# Editing a minibinder against a bacterial DUF4325 domain-containing protein

Target sequence: MHIRFSTLGKHLSTRRDGAVMREKIARGIEEKQWIELDFDGVEVISNSFADECFAKLMFDYDLPTVKSSTTFKNASPFIKAVIANSFKERLHTMHMA

Starting binder: MKEEEVKKLLKIYTRLAKEAFKKGSFAYMLAVNRFLDLVEDVEPEIREKYESKYVKKLKEIEQ

Computed backbone of the complex, before any changes:
């Protein structure tokens, strides 16, 4: 499965779009597919998008499952940092609960 | 939020991003994302316009 985030535009900045793409990723995980997350053409990603799309996968799947099912393609250091921080922040919140 | 408020936020957060860039990549990431989060619920046309302007400023900072 190959997911091109640039189909949403150059700026990944809304929870609405994040939720749509999370559902696609979740479907790929349920179908045991290898998922390529392609950020070619994406300039920025917001905290809200990253949390909604990526970190919230942990509500249904553990982090090792998410990591083993996905790979990031063409993600800038900025994009990688925002995504990594979103997982870190969500794990911290879940741990405190 | 009205467009005039977004325009003012663009100026403020461009300055903050410049300052944060000097401090390091984590500070920069946090500063950049404050503007993106603030304008998330603005009318889509205005949001896209000012996100594009902001990204242009970020590219200038990073050069």
């Amino acid at each position: 499965m190959h997911i091109r985030f640039s189909t949403l535009g150059k700026h990944l900045s809304t929870r609405r779009d994040g939720a749509v793409m999370r559902e696609k990723i979740a479907r790929g995980i349920e179908e045991k597919q290898w998922i390529e997350l392609d950020f070619d053409g994406v300039e920025v990603i917001s905290n809200s998008f990253a949390d909604e799309c990526f970190a919230k996968l942990m509500f249904d799947y553990d982090l090792p499952t998410v990591k083993s099912s996905t790979t990031f393609k063409n993600a800038s250091p900025f994009i990688k940092a925002v995504i990594a921080n979103s997982f870190k922040e969500r794990l911290h919140t879940m741990h405190m609960a | 939020m009205k467009e005039e408020e977004v325009k003012k936020l663009l100026k403020i957060y461009t300055r903050l991003a410049k300052e944060a860039f000097k401090k390091g990549s984590f500070a920069y990431m946090l500063a950049v994302n404050r503007f993106l989060d603030l304008v998330e619920d603005v009318e889509p046309e205005i949001r896209e316009k000012y996100e594009s302007k902001y990204v242009k400023k970020l590219k200038e900072i990073e050069q």

All structures and binding outcomes described here were computed, and none was measured.

## Trial 1: p.Lys8Arg

The edit p.Lys8Arg was predicted to be tolerated. Binder position 8, in helix 1, made no lasting target contact with either side chain, and the swap preserved its positive charge. The starting design remained the baseline.

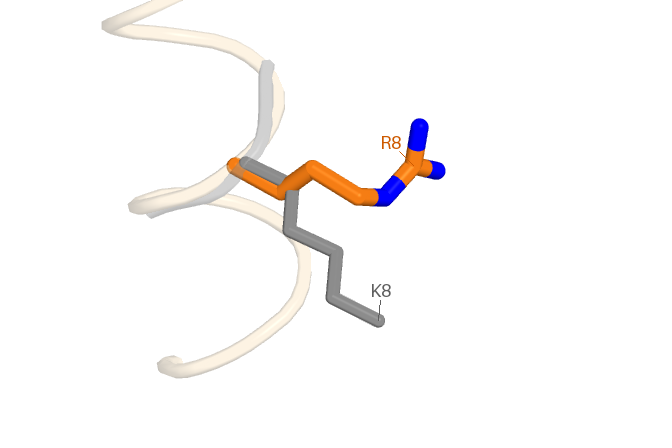
In this view of p.Lys8Arg the old side chain is gray and the new one orange, while target residues, blue in close-ups, are too distant to appear. Only one of the repeated predictions is pictured each time, with dashes for its possible hydrogen bonds; the text goes by what most predictions agree on, which may be fewer bonds.

## Trial 2: p.Arg47Ser

With p.Arg47Ser, the design was expected to be a much weaker binder, and the edit was dropped. Arg47, in binder helix 3, had rested against target Thr14. Serine may be too short to reach it, but the variant could not be placed reliably on the target, so its contacts were unknown.

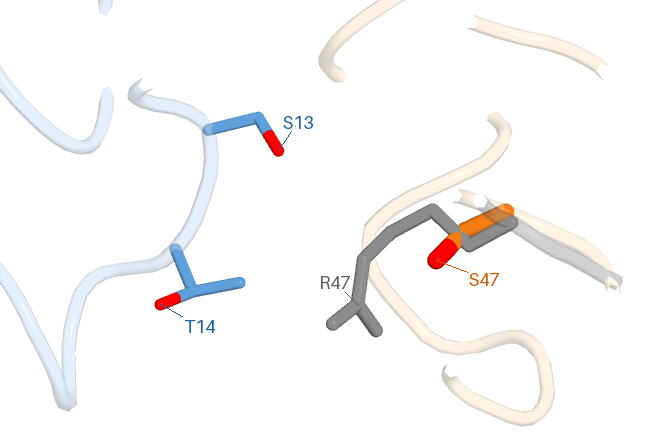
The p.Arg47Ser variant is overlaid on the earlier pose, beside target Ser13 and Thr14.

## Trial 3: p.Glu4Arg

The edit p.Glu4Arg was predicted to be advantageous and entered the baseline. Neither glutamate nor arginine at this helix 1 position engaged the target consistently. The charge reversal may have altered the binder's overall electrostatics, but the contacts did not explain the gain.

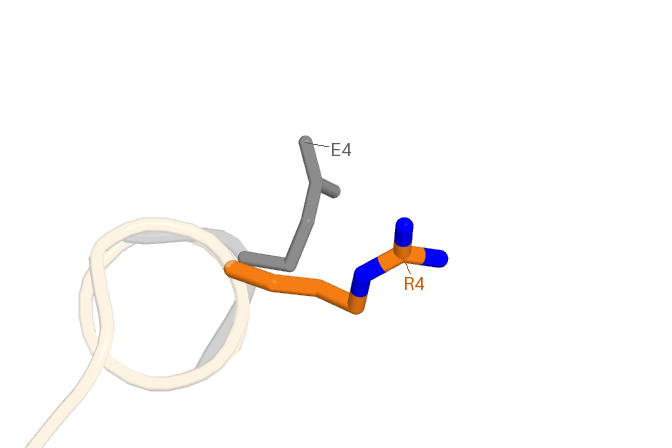
The site of p.Glu4Arg is shown, with no target residue near enough to draw.

## Trial 4: p.Glu51Ile

Adding p.Glu51Ile gave what was expected to be a much stronger binder, so the baseline now carried it alongside Arg4. In helix 3, Glu51 had lain against target His11 and hydrogen-bonded to target Ser13. Isoleucine kept the His11 contact and gave up the bond. Stripping water from a carboxylate is costly, and the hydrogen bond may not have repaid that cost.

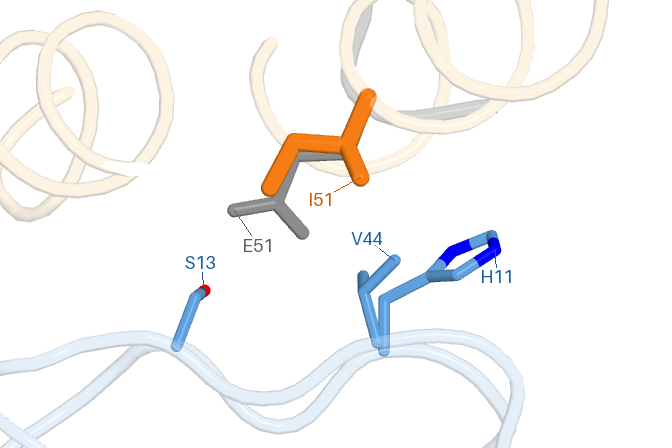
The edit p.Glu51Ile appears with target His11, Ser13 and Val44.

## Trial 5: p.Ser52Ala

Predicted binding was essentially unchanged by p.Ser52Ala, and the baseline kept serine. Both residues at this helix 3 position only grazed target His11, suggesting that the hydroxyl contributed little.

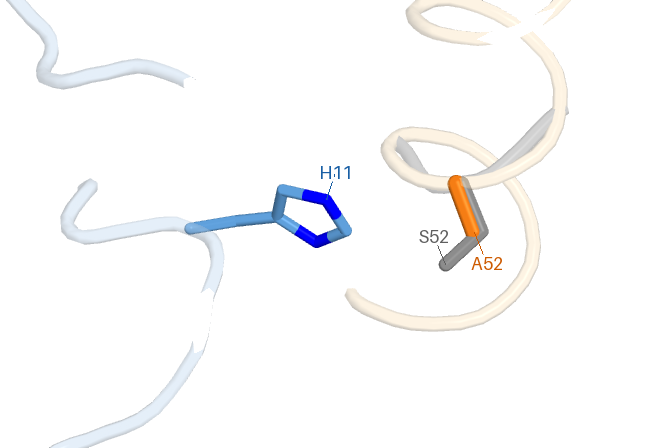
Target His11 is drawn beside p.Ser52Ala.

## Trial 6: p.Leu30Lys

The edit p.Leu30Lys was predicted to be tolerated but was not adopted. Leu30, in helix 2, had brushed target Asn85, whereas lysine found no regular partner. Binder Met29 also lost contact with target Ala81, and binder Asp37 lost its hydrogen bond to target Ser48, apparently at little cost.

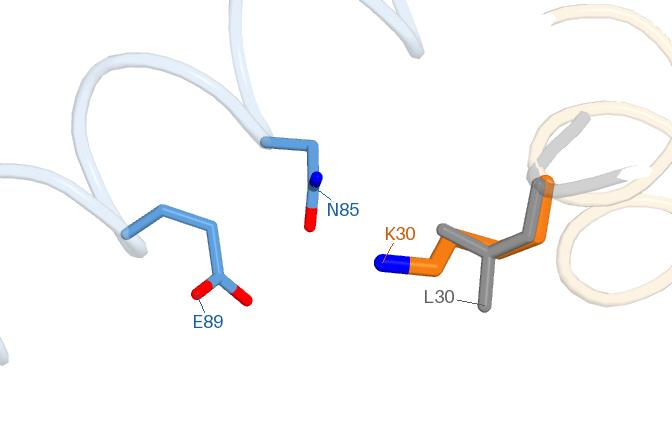
The edit p.Leu30Lys is shown near target Asn85 and Glu89.

## Trial 7: p.Met29Leu

The p.Met29Leu variant was expected to be a weaker binder and was set aside. From helix 2, Met29 had spread across target Phe78, Ala81, Val82 and Asn85, a largely nonpolar helical patch. Leucine retained all but Asn85. Although similarly hydrophobic, it is shorter and branched, and probably followed this surface less well than flexible methionine.

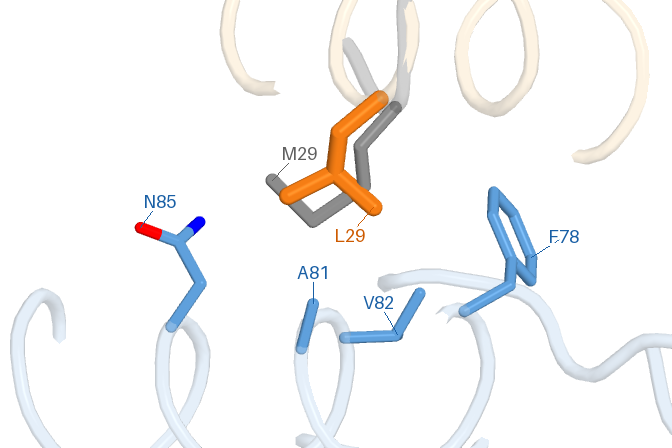
Target Phe78, Ala81, Val82 and Asn85 are drawn around p.Met29Leu.

## Trial 8: p.Glu60Lys

Reversing a charge with p.Glu60Lys was predicted to be neutral, leaving the baseline as it was. Neither residue at this helix 3 position held a target contact. Set beside p.Glu4Arg, this suggested that added positive charge did not help everywhere.

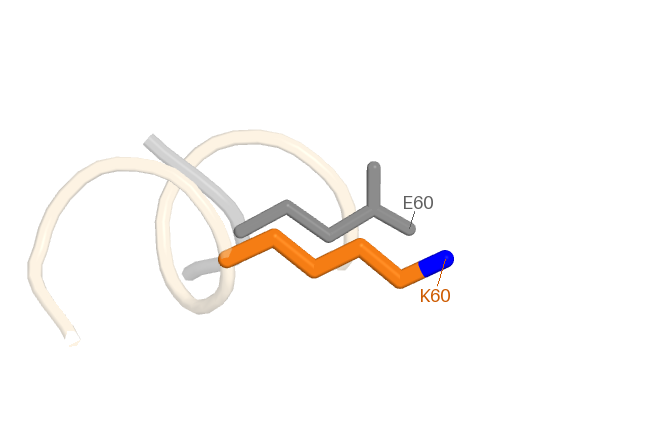
The edit p.Glu60Lys is pictured with no target residue in drawing range.

## Trial 9: p.Glu40Tyr

The edit p.Glu40Tyr was predicted to be severely damaging and was discarded. Glu40, in a binder loop, had touched target Thr14 while hydrogen-bonding to target Ser48 and the backbone of target Arg15. Tyrosine kept only the Thr14 contact, and binder Asp37 lost its bonds to target Asn47 and Ser48. A bulky phenol was probably a poor substitute for a carboxylate that could accept hydrogen bonds from several directions.

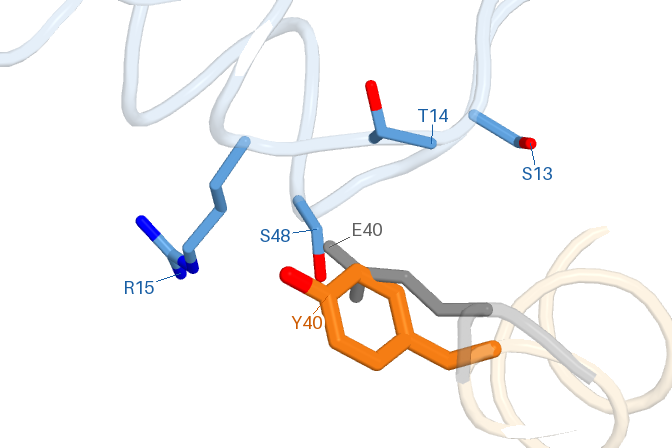
The edit p.Glu40Tyr is seen with target Ser13, Thr14, Arg15 and Ser48.

## Trial 10: p.Glu40Trp

With p.Glu40Trp, a much weaker binder was again expected, and glutamate stayed. Tryptophan preserved none of the loop residue's contacts with target Thr14, Arg15 or Ser48. Binder Met29 also lost target Ala81, and binder Asp37 its bond to target Asn47. The indole lacks glutamate's acceptor oxygens, which plausibly left this polar site unsatisfied.

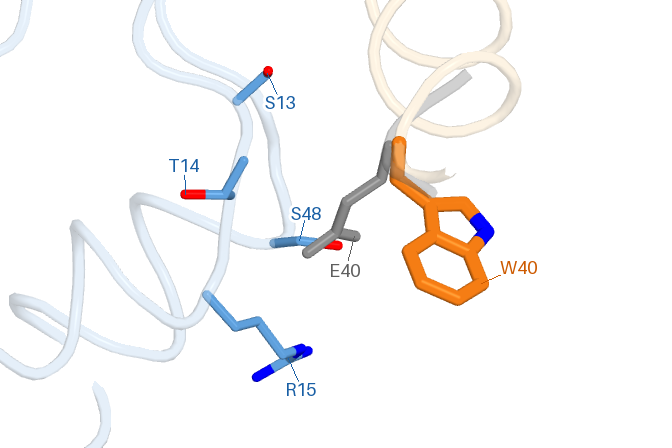
Target Ser13, Thr14, Arg15 and Ser48 accompany p.Glu40Trp.

## Trial 11: p.Glu48Asn

The edit p.Glu48Asn was predicted to be damaging and was not kept. Glu48, in helix 3, had both leaned on target His11 and hydrogen-bonded to it, while asparagine made no persistent contact. Shorter reach, loss of the negative charge, or both could have been responsible.

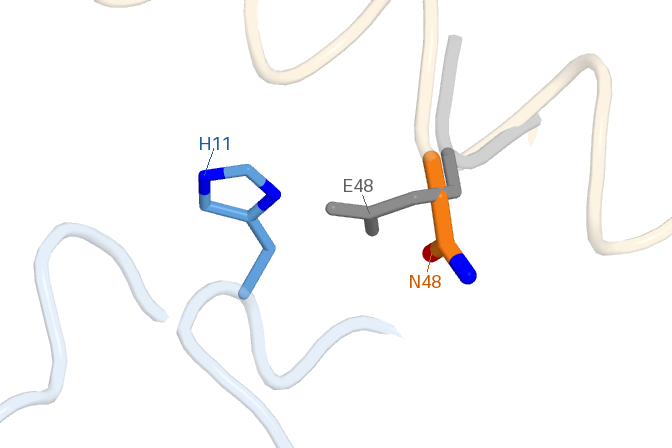
The edit p.Glu48Asn is shown next to target His11.

## Trial 12: p.Asn33Tyr

The p.Asn33Tyr design was expected to be a far weaker binder, so the baseline stood. Asn33, in helix 2, had nestled against target Ser46 and Asn47 and hydrogen-bonded to the Asn47 backbone. Tyrosine still touched Asn47 but traded the rest for contact with target Val82 and a bond to target Asn85. Meanwhile, binder Asp37 shifted its Asn47 bond to that residue's backbone. The new contacts apparently could not replace a small amide's fit against the target main chain.

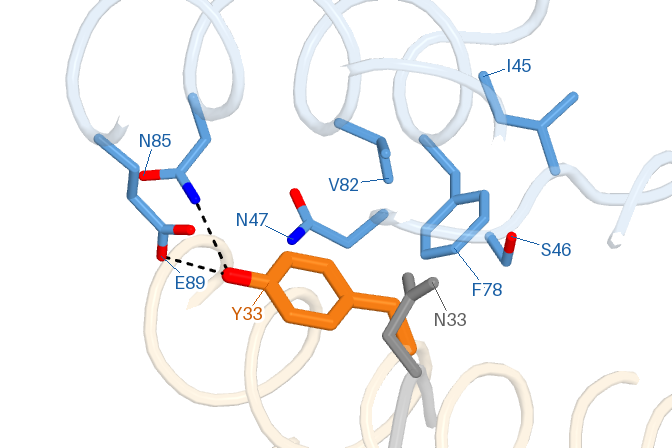
The edit p.Asn33Tyr appears among target Ile45, Ser46, Asn47, Phe78, Val82, Asn85 and Glu89.

## Trial 13: p.Ile51Lys

Introducing p.Ile51Lys was predicted to be highly damaging, and isoleucine was retained. Ile51 had sat against target His11, but the lysine variant gave no dependable binding arrangement from which to read contacts. Together with the earlier glutamate, it suggested that this helix 3 site disfavored charge of either sign, or perhaps long side chains.

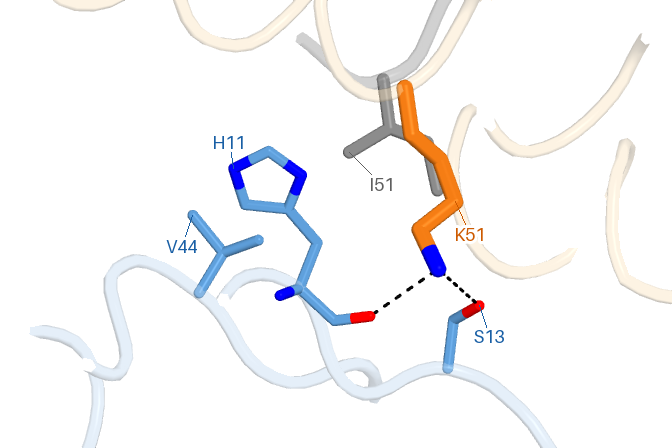
Target His11, Ser13 and Val44 are displayed with p.Ile51Lys.

## Trial 14: p.Ile51Thr

The edit p.Ile51Thr was predicted to be tolerated, though it did not displace the baseline. Threonine maintained isoleucine's contact with target His11. Both are uncharged and branched at the beta carbon, so these features may have mattered more than strong hydrophobicity.

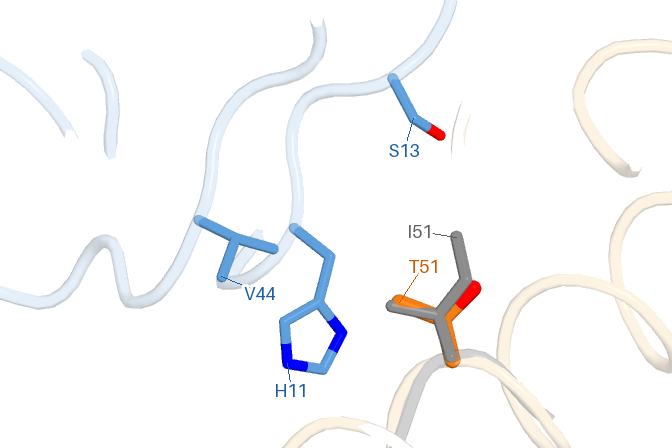
The edit p.Ile51Thr is drawn with target His11, Ser13 and Val44.

## Trial 15: p.Asn33Gln

The p.Asn33Gln variant was expected to bind about as well as the baseline and was not carried forward. Glutamine preserved the contacts with target Ser46 and Asn47, including the backbone bond, and added contact with target Val82 and a bond to the backbone of target Ile45. Binder Tyr28 also met target Phe78.

However, binder Leu36 lost target Val44, and binder Asp37 lost its bonds to target Asn47 and Ser48. Gains and losses may have balanced. Unlike tyrosine, glutamine kept the amide and its grip on the Asn47 backbone, supporting the importance of that interaction.

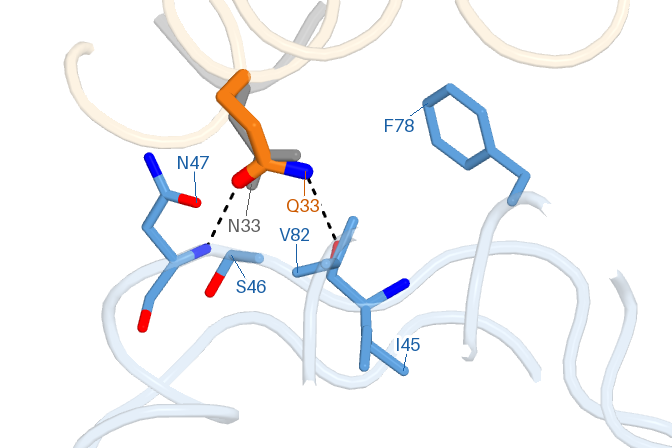
Target Ile45, Ser46, Asn47, Phe78 and Val82 frame p.Asn33Gln.

## Trial 16: p.Met29Glu

The edit p.Met29Glu was predicted to be strongly damaging and was rejected. Of methionine's target partners, glutamate held only Phe78, losing Ala81, Val82 and Asn85. Farther along helix 2, Asn33 lost target Ser46 and Asp37 its bond to target Asn47. Placing a charge on a mostly nonpolar patch likely explained why this edit fared worse than leucine.

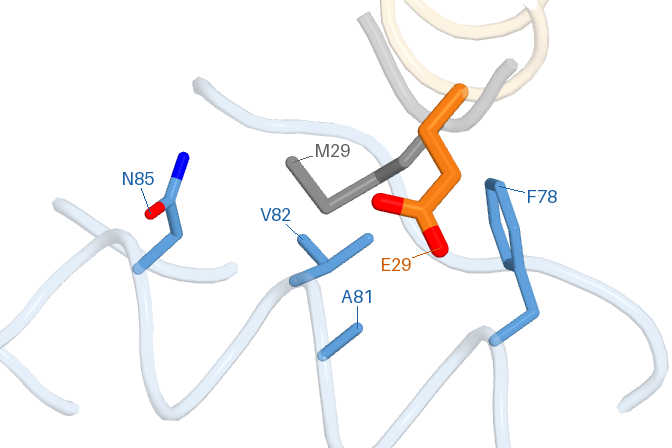
The edit p.Met29Glu is shown with target Phe78, Ala81, Val82 and Asn85.

## Trial 17: p.Glu40His

With p.Glu40His, the design was expected to be a much weaker binder, and the baseline was unchanged. Histidine sustained none of glutamate's contacts with target Thr14, Arg15 and Ser48. Binder Met29 lost target Ala81, and binder Asp37 lost its bonds to target Asn47 and Ser48. Even this smaller ring seemed unable to stand in for a flexible, negatively charged acceptor.

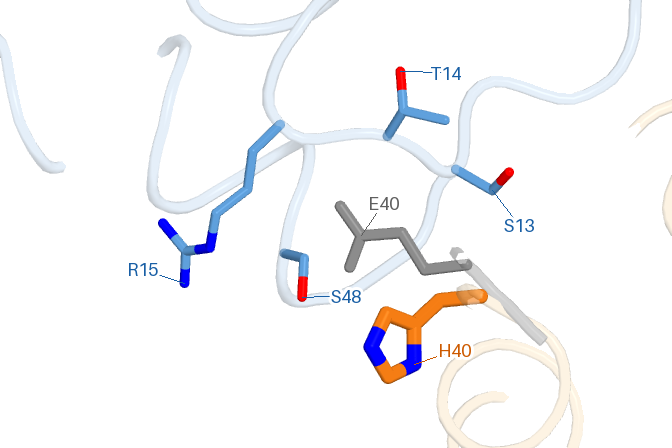
Target Ser13, Thr14, Arg15 and Ser48 are pictured around p.Glu40His.

## The final design: p.Glu4Arg/p.Glu51Ile

The best design overall was p.Glu4Arg/p.Glu51Ile. It was expected to be a much stronger binder than the starting design, and its interface was modelled with confidence.

Final binder: MKEREVKKLLKIYTRLAKEAFKKGSFAYMLAVNRFLDLVEDVEPEIREKYISKYVKKLKEIEQ

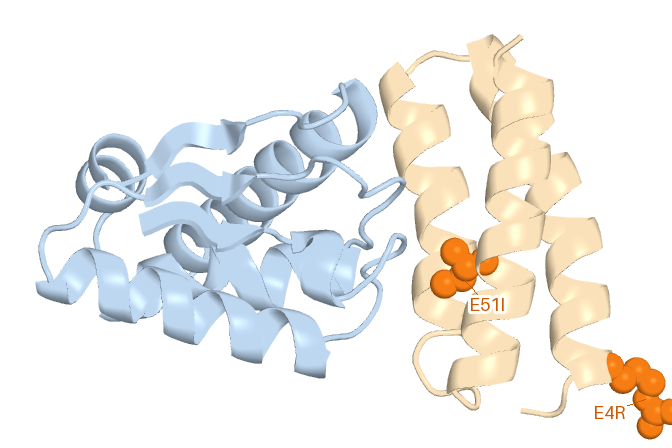
The whole final complex is shown with the target pale blue, the binder pale orange and the side chains of p.Glu4Arg/p.Glu51Ile as orange spheres.

## What this target wants from a binder

In binder helix 2, the predictions favored a long, flexible, nonpolar residue at position 29, where methionine covered target Phe78, Ala81, Val82 and Asn85. Position 33 suited an amide, asparagine or glutamine, bonded to the backbone of target Asn47. In the following loop, Glu40 was preferred for its bonds to target Ser48 and the Arg15 backbone. In helix 3, target His11 was best served by Glu48 and an uncharged, beta-branched residue at position 51.

Binder Val32, Leu36 and Val55 supplied further packing, Asp37 supplied hydrogen bonds, and Lys59 formed a salt bridge with target Glu43, but none was edited, so their preferences remained untested. Arginine was favored at binder positions 4 and 47, although neither was part of the final interface.

The predictions argued against leucine and especially glutamate at binder position 29, tyrosine at 33, aromatic rings at 40, serine at 47, asparagine at 48 and either charge at 51. Overall, they favored keeping the hydrogen bonds from positions 33 and 40 to the target backbone while leaving positions 29 and 51 uncharged.